Designing a nanobody against a Crp/Fnr family regulator

How do you hold on to a surface crowded with arginines? Their side chains are long and flexible, charged at the tip but greasy along the stem, and here they lay among glutamates and nonpolar patches. That was the problem posed by a largely helical site on our target, a Crp/Fnr family transcriptional regulator from Pseudomonadota. Every structure and outcome that follows was predicted by computer, and nothing was measured at the bench.

The target sequence: MRIVSAAQEILERLAGGSLPDWHLVESALRRKPLAPGDCLFLVGVAHPVVYFVESGVIKMVYETYDGDAWVKAFAAEGRFFASLAALTPGGVTSFSAIAACPASVESLPYHLLDQLGDKYPQWQRALRRGFEIYGFRKEARERDLLTLSAEERYRRFIEEYPHIAERVTDRDIAGYVRVTPVALSRIKARIKLRQTEEDDAF

The starting nanobody: QVQLQESGGGLVQPGGSLRLSCAASGSTYGIDLTGWYRQPPGKQREWVATILGAGSTDYADSVKGRFAISRDNAKNTVYLQMNDLKPEDTAVYYCNALSGVGNSWGQGTQVTVSS

Backbone model:
């Protein structure tokens, strides 16, 4: 267990140091334990809340009209997330957030963070850096979806996020790679066969 | 799961230069930002500079114009170029990475600026 909250650890690194009026944040901070499958929030609701992952994995899910569910992103320890659409006045969430495994998150109302950013340059830096990181991740994700094959996306996910891969289902991974579960099974089989052939050749 | 190793510290005269290196290993994908911090003798650790994964940089006022943070992605290494060094820059310099596996610190490297 951390002596310092996940929110404090993340926000202080974004700011580069301690943050003024932290006691206001501490009094507003809420921790929420989640069982696998628990829904943190659903798409289409007024929810201007920023989350910080203390433990576990949260999946962020888009559902299409046809009832398909795709995973836009995962968040694990050390990460933060929000539905950006919900942070604007009158906005609503654009995805559902669901625990993919046992998890614990901390939450803060965005309004508090926004007000602190108006008062203090340290808070403004933390918010600016948070949005920059979030934007960079979205740009990288979009590039991968447009330029890599499904097999290349799967390999990258396994190599780069092994801690997430071991804690989520194959259905969740298929949703993230943007393929059907059957297609993912075929990809995994091809990779395993190719590795066996390479091992036998050497 | 992220391991950080600082190097490049040493003794230097005022006005001199040093380049610190922070080599990252282990689960290095998803490092959101890397920062340099320093702890002067008898004082608390203080922030020096930050570089984001996308390349944006920020500096503490005390080092702006003298220090430059940069990254070599092929080597998983972040550098701190320190120019026009002053005795006030004497400290143990630490590298920190915030990633999807948490907050990681290096062991530190000593920089001493003395005539």
């Amino acid at each position: 267990m951390r002596i310092v909250s996940a929110a404090q650890e993340i926000l202080e690194r974004l700011a580069g140091g301690s943050l003024p009026d932290w006691h206001l944040v501490e009094s507003a901070l809420r921790r929420k334990p989640l069982a696998p499958g628990d829904c943190l929030f659903l798409v289409g609701v007024a929810h201007p809340v920023v989350y910080f992952v203390e433990s576990g994995v949260i999946k962020m899910v888009y559902e299409t009209y046809d009832g398909d569910a795709w995973v836009k992103a995962f968040a694990a320890e050390g990460r933060f997330f929000a539905s950006l659409a919900a942070l604007t006045p009158g906005g609503v969430t654009s995805f559902s957030a669901i625990a993919a495994c046992p998890a614990s998150v901390e939450s803060l109302p965005y309004h508090l963070l926004d007000q602190l950013g108006d008062k203090y340059p340290q808070w403004q830096r933390a918010l600016r850096r948070g949005f920059e990181i979030y934007g960079f991740r979205k740009e990288a994700r979009e590039r991968d979806l447009l330029t890599l094959s499904a097999e290349e996306r799967y390999r990258r996910f396994i190599e780069e996020y092994p801690h997430i891969a071991e804690r989520v289902t194959d259905r969740d991974i298929a949703g993230y790679v943007r393929v059907t579960p059957v297609a993912l099974s075929r990809i995994k089989a091809r990779i395993k066969l190719r590795q066996t052939e390479e091992d036998d050749a050497f | 799961q992220v391991q950080l190793q600082e190097s490049g510290g040493g003794l230097v005269q005022p006005g001199g230069s040093l380049r610190l290196s922070c080599a990252a290993s282990g689960s290095t994908y998803g490092i959101d930002l890397t920062g340099w911090y320093r702890q002067p003798p008898g004082k608390q650790r203080e922030w020096v500079a930050t570089i984001l994964g996308a390349g944006s940089t920020d500096y503490a006022d005390s080092v702006k114009g003298r220090f430059a943070i940069s990254r070599d992605n092929a080597k998983n290494t972040v550098y701190l170029q320190m120019n026009d060094l002053k005795p006030e820059d004497t400290a143990v310099y630490y590298c920190n990475a915030l990633s999807g596996v948490g907050n990681s610190w290096g062991q530190g490297t000593q920089v001493t600026v003395s005539s």

Residues were numbered sequentially along each chain, without an antibody numbering scheme. In each round, a script made one or more swaps in the best nanobody so far, which I'll call the template. Swapped residues always belonged to the binder, whose three recognition loops are CDR1, CDR2 and CDR3.

1. We began in CDR2 with Gly53Met, where the glycine had only grazed the target's Phe136. The predicted grip tightened greatly, and the variant became the template. Methionine lay against target Phe136 and Arg137, while the backbone of binder Gly100 gained a hydrogen bond to target His163. The flexible, nonpolar side chain probably filled space that glycine had left empty.

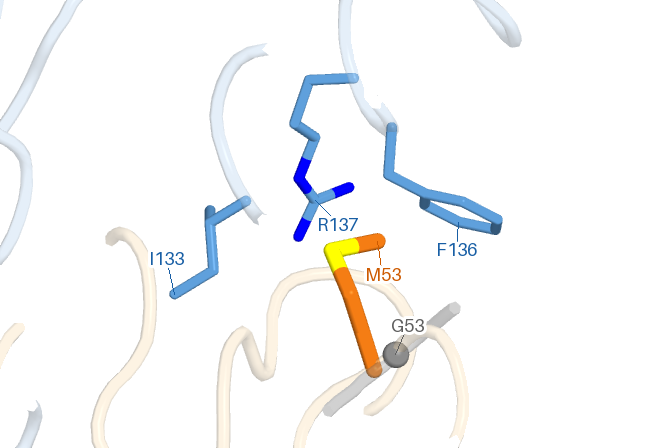
Gly53Met beside target Ile133, Phe136 and Arg137, with the old residue in gray, the new in orange and the target's in blue. In every panel, a dashed line is a polar contact in that particular model; the description keeps to bonds found in a majority of the models.

2. Met53Trp replaced that methionine, which rested on target Phe136 and Arg137. The computed affinity came out behind the template's, so methionine stayed. Tryptophan touched Phe136 but not Arg137, and binder Ser56 lost its hydrogen bond to target Glu132. A broad, rigid ring presumably followed this surface less well than a pliable chain.

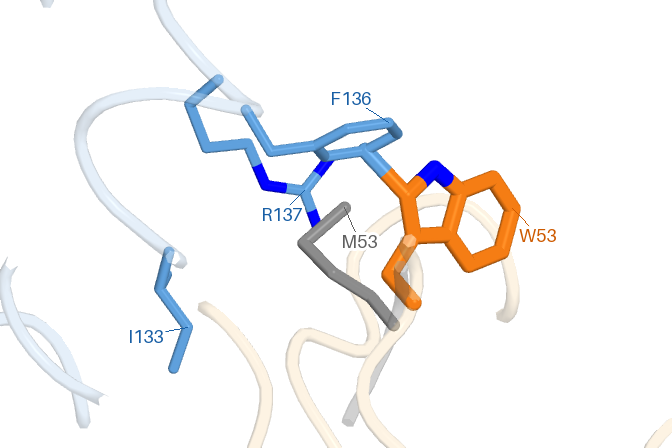
Met53Trp with target Ile133, Phe136 and Arg137.

3. Asp58Glu lengthened a CDR2 acid that leaned on target Arg125 and formed salt bridges with it and Arg129. The result was predicted to be a looser binder than the template and was set aside. Glutamate kept those bridges and reached target Arg128 too, but binder Asn103 lost its hydrogen bond to target Arg13. The local contacts, which looked richer, did not explain the decline.

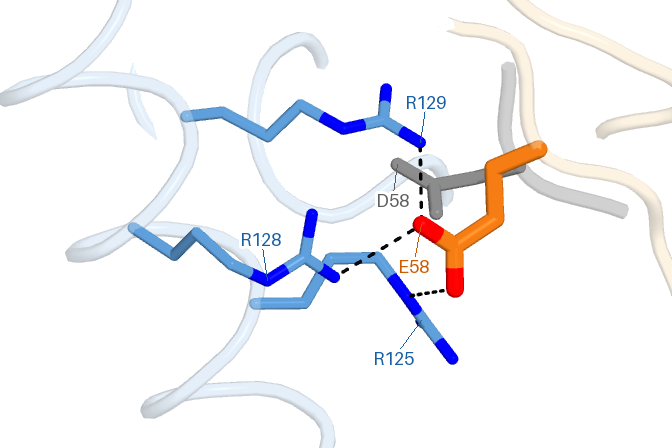
Asp58Glu among target Arg125, Arg128 and Arg129.

4. This round paired Asp32Glu in CDR1 with Ala54Gly in CDR2. The aspartate had bridged target Arg79 and Arg137 and touched Ile133, while the alanine sat against target Phe136. The effect on modelled binding was detrimental, and neither swap was kept. Glutamate preserved the bridges, but glycine scarcely reached Phe136, and binder Gly30, Met53 and Ser56 lost contacts with target Arg79, Arg137 and Glu132, respectively. Either the longer acid or the missing methyl group could have unsettled the loops.

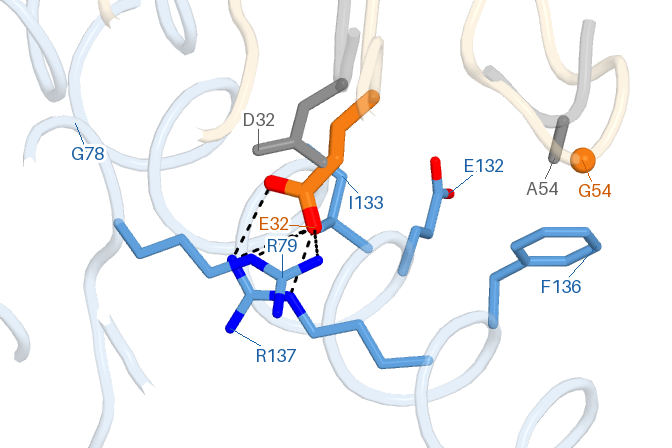
Asp32Glu and Ala54Gly with target Arg79, Glu132, Ile133, Phe136 and Arg137.

5. In CDR3, Asn103Ser shortened a residue that hydrogen-bonded to target Arg13. The modelled grip tightened, and the swap joined the template. Serine nestled against target Glu9 and hydrogen-bonded to it, while Tyr37 in the binder's framework gained hydrogen bonds to target Arg13 and the backbone of Gly16. The small hydroxyl side chain seemed to suit the carboxylate, perhaps freeing Arg13 for the tyrosine.

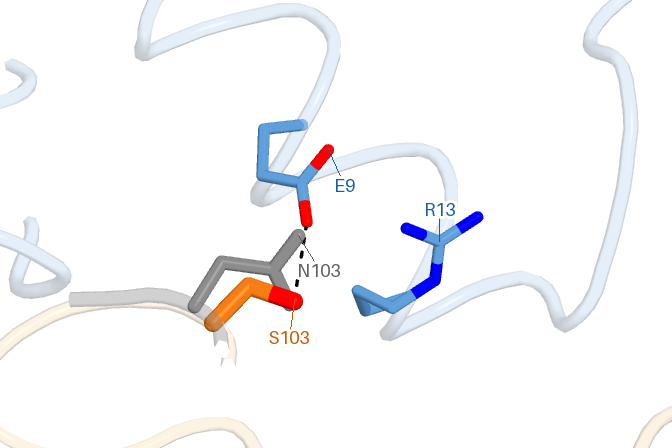
Asn103Ser beside target Glu9 and Arg13.

6. Next door, Gly102Asn changed a residue whose backbone hydrogen-bonded to that of target Glu77. Predicted affinity fell behind the template's, and glycine remained. Asparagine only brushed target Glu9 and Glu77, and binder Tyr37 lost its hold on target Arg13 and Gly16. Glycine may have allowed a close backbone approach that a side chain hindered.

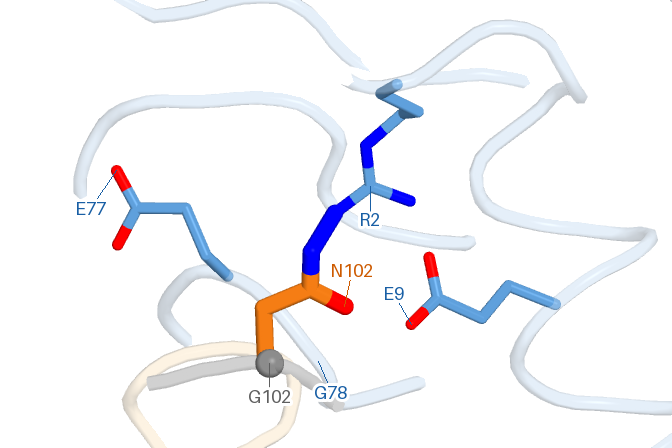
Gly102Asn with target Arg2, Glu9, Glu77 and Gly78.

7. Asp32Tyr came together with Ser99Leu. The CDR1 aspartate had paired with target Arg79 and Arg137, whereas the CDR3 serine lay just within reach of target Glu77, Gly78 and Arg79. This gave a far looser binder in the prediction, and the template stood. No reliable bound arrangement emerged, so there were no contacts to read. Losing the salt bridges was a plausible cause, but so was crowding by leucine.

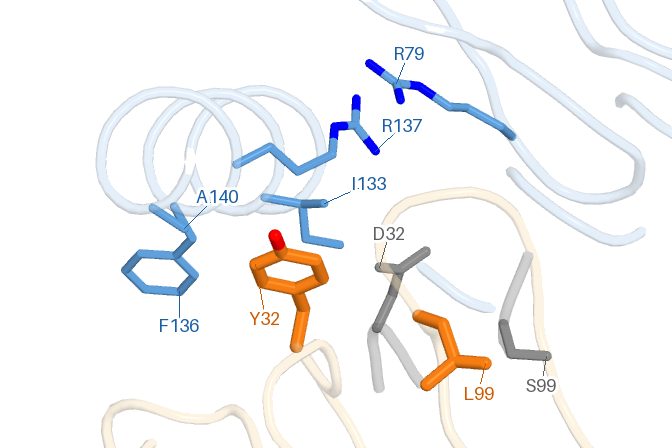
Asp32Tyr and Ser99Leu with target Arg79, Ile133, Phe136, Arg137 and Ala140.

8. Leu98Ile moved the branch point of a CDR3 side chain lying against target Ile10 and Arg13. The effect on predicted binding was strongly detrimental, so leucine was retained. Isoleucine kept Arg13 but lost Ile10. Binder Asp58 gained a salt bridge to target Arg128, yet binder Asp32, Tyr37 and Met53 all gave up contacts. Branching nearer the backbone apparently spoiled a close fit, with consequences across the interface.

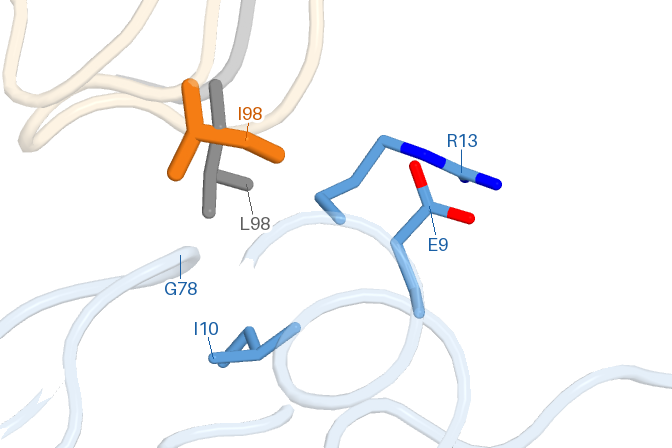
Leu98Ile with target Glu9, Ile10, Arg13 and Gly78.

9. Leu33Arg put a charge in CDR1 where leucine had rested on target Arg13 and Leu14. The computed grip loosened sharply, and the swap was dropped. The nanobody adopted a different pose, its new arginine touching target Glu160 and His163 and hydrogen-bonding to the Glu160 backbone. A positive charge was probably unwelcome on a nonpolar patch beside Arg13.

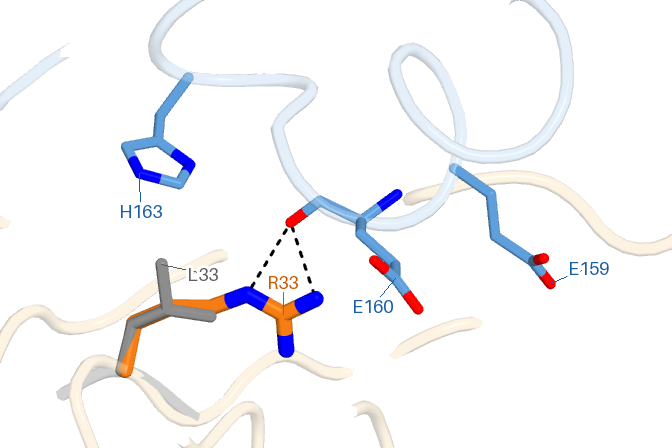
Leu33Arg with target Glu159, Glu160 and His163, the old binder superimposed on the new pose.

10. Ser103Gly removed the CDR3 side chain that hydrogen-bonded to target Glu9. Set against the template, the expected affinity came out far behind, and serine stayed. Glycine made only glancing contact with target Glu9 and Arg13. Binder Tyr37 let go of Arg13, and binder Asp32 no longer pressed against target Arg79. This suggested that serine's value lay in its hydroxyl, beyond simply being small.

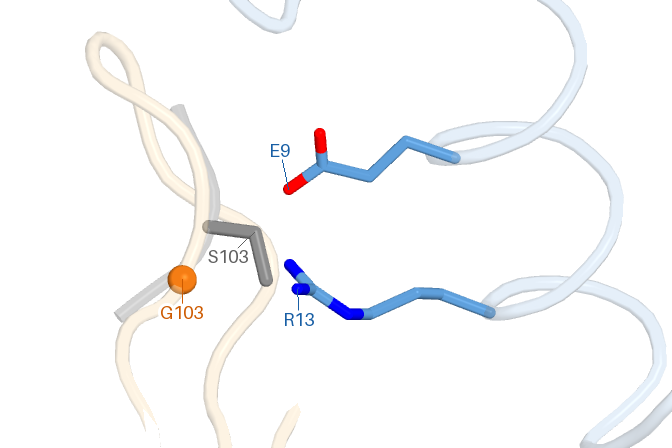
Ser103Gly beside target Glu9 and Arg13.

11. Then came Asp58Ile in CDR2 with Gly100Asn in CDR3. The aspartate had touched target Arg125 and bridged Arg129, and the glycine's backbone had hydrogen-bonded to target His163. The resulting nanobody was predicted to bind far more loosely than the template and was discarded. It could not be placed on the target with confidence. Removing an acid from among arginines seemed a likely cost, though the two swaps could not be judged separately.

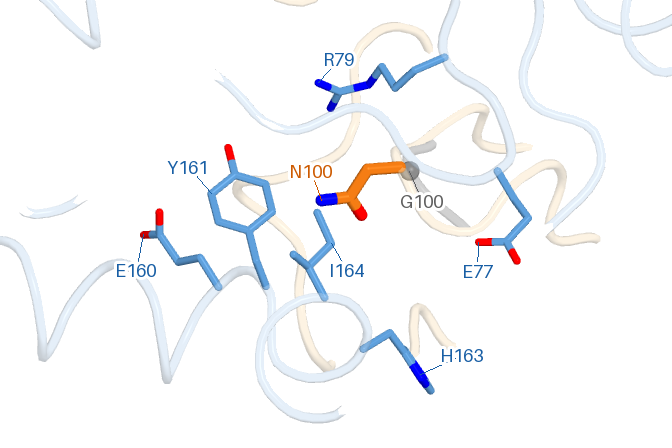
Gly100Asn with target Glu77, Arg79, Glu160, Tyr161, His163 and Ile164.

12. Leu33Phe put an aromatic ring in place of the CDR1 leucine that contacted target Arg13 and Leu14. The computed effect on binding was severely detrimental, leaving the template unchanged. No trustworthy pose was found. Taken with the arginine result, this suggested that the patch needed leucine's size and shape as well as its nonpolar character.

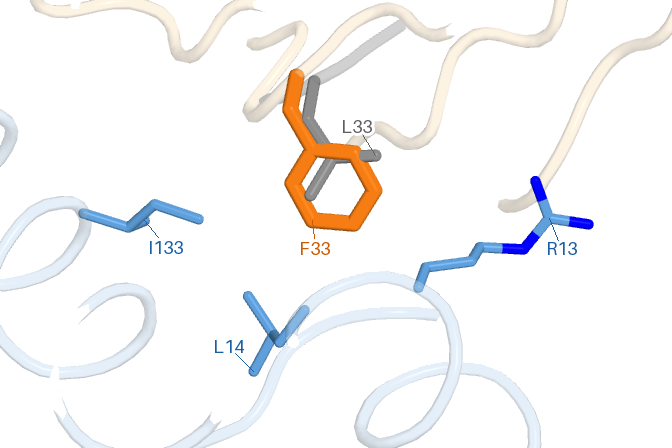
Leu33Phe with target Arg13, Leu14 and Ile133.

13. Gly100Asp and Val101Thr changed neighbors in CDR3. The glycine's backbone had hydrogen-bonded to target His163, while valine touched that histidine and paired backbone to backbone with target Glu77. The predicted grip tightened, and both swaps entered the template. Threonine reproduced valine's contacts. Aspartate kept the backbone bond, settled against target Arg79, Tyr161 and His163, and added a salt bridge to Arg79 and a further hydrogen bond to His163. Those additions offered a plausible explanation, but neither swap was made alone.

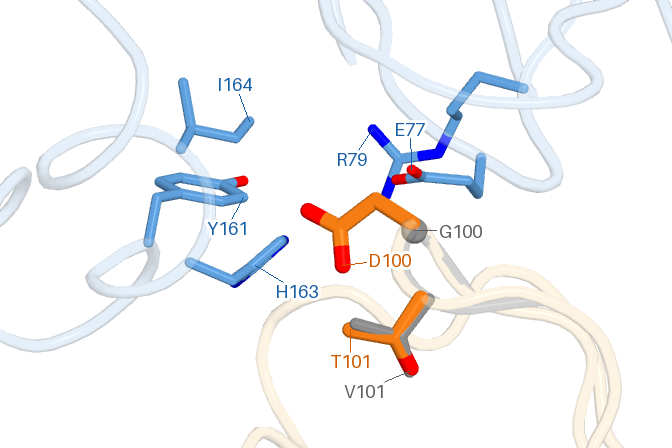
Gly100Asp and Val101Thr with target Glu77, Arg79, Tyr161, His163 and Ile164.

14. Asp100Leu exchanged that acid, with its polar links to target Arg79 and His163, for a similarly branched hydrocarbon. Modelled affinity came out behind the template's, so aspartate remained. Leucine still touched target Arg79, Tyr161 and His163 and kept the backbone bond, but the salt bridge and side-chain hydrogen bond vanished. Binder Gly30 and Asp32 also lost contacts with Arg79. Filling the space was apparently no substitute for matching its polarity.

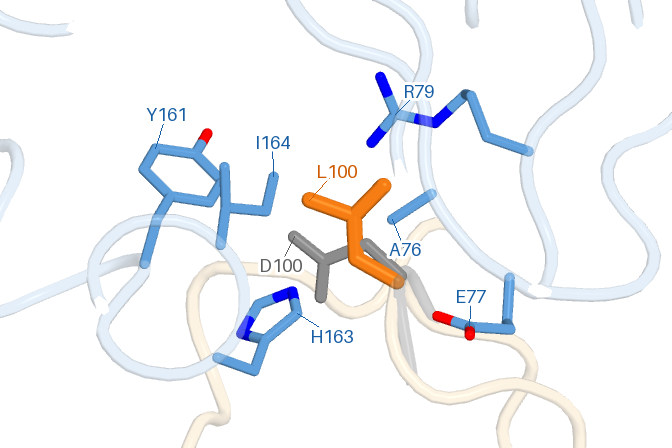
Asp100Leu with target Ala76, Glu77, Arg79, Tyr161, His163 and Ile164.

15. Tyr29Ser trimmed a CDR1 residue that lay on target Glu160 and Tyr161 and hydrogen-bonded through its backbone to target Arg137. The variant was predicted to be about as tight a binder as the template, which was kept. Serine retained only the contact with Glu160, so the ring probably contributed little on balance.

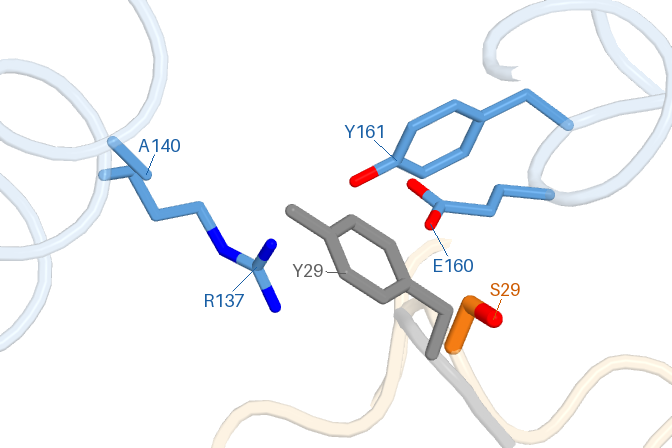
Tyr29Ser with target Arg137, Ala140, Glu160 and Tyr161.

16. Tyr29His was combined with Leu52Trp. The tyrosine had contacted target Arg137, Glu160 and Tyr161, and the CDR2 leucine was tucked against target Arg129, Glu132 and Ile133. The effect on predicted binding was heavily detrimental, and neither swap was adopted. The complex had no dependable pose. Since position 29 had tolerated serine, crowding by tryptophan was the likelier explanation, although histidine could not be cleared.

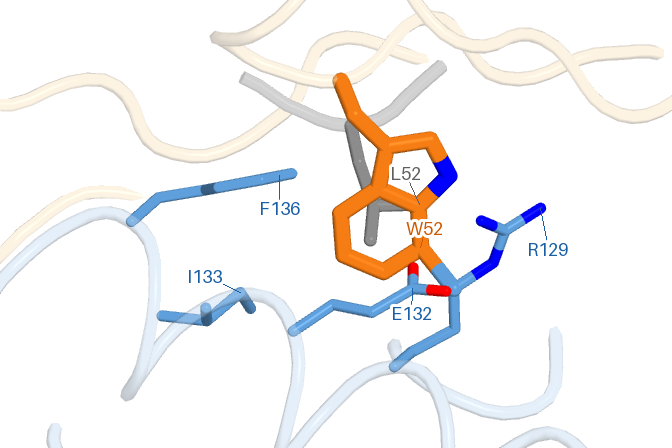
Leu52Trp with target Arg129, Glu132, Ile133 and Phe136.

The best design was therefore the template from round 13, carrying Gly53Met, Gly100Asp, Val101Thr and Asn103Ser. It was predicted to bind far better than the starting nanobody, and its interface was modelled with confidence.

The final sequence: QVQLQESGGGLVQPGGSLRLSCAASGSTYGIDLTGWYRQPPGKQREWVATILMAGSTDYADSVKGRFAISRDNAKNTVYLQMNDLKPEDTAVYYCNALSDTGSSWGQGTQVTVSS

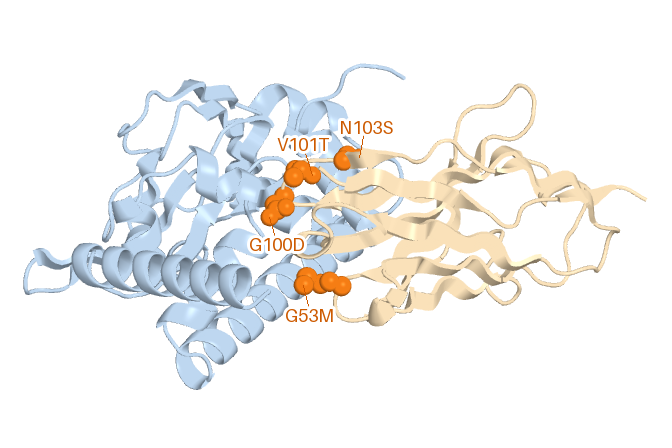
The whole final complex, with the target in pale blue, the binder in pale orange and the side chains that differ from the start as orange spheres.

So what did this target want? The predictions favored short acids facing its arginines: binder Asp32 at target Arg79 and Arg137, Asp58 at target Arg129, and Asp100 at target Arg79 and His163. Aspartate beat glutamate at 58 and leucine at 100 directly, while the case at 32 rested on paired swaps.

They also favored closely fitted nonpolar side chains, with binder Leu33 and Leu98 on the helix bearing target Ile10, Arg13 and Leu14, a flexible Met53 over target Phe136 and Arg137, and probably Leu52 against target Ile133. In CDR3, they preferred glycine at 102 for backbone pairing with target Glu77, and a small hydroxyl at 103 for target Glu9, with framework Tyr37 holding target Arg13. Binder position 29 could do without its ring.

The changes to avoid, by these predictions, were bulky rings at 33, 53 and possibly 52, a positive charge at 33, altered branching at 98, asparagine at 102, loss of the serine side chain at 103, and lengthening or removing the aspartates that faced the target's arginines.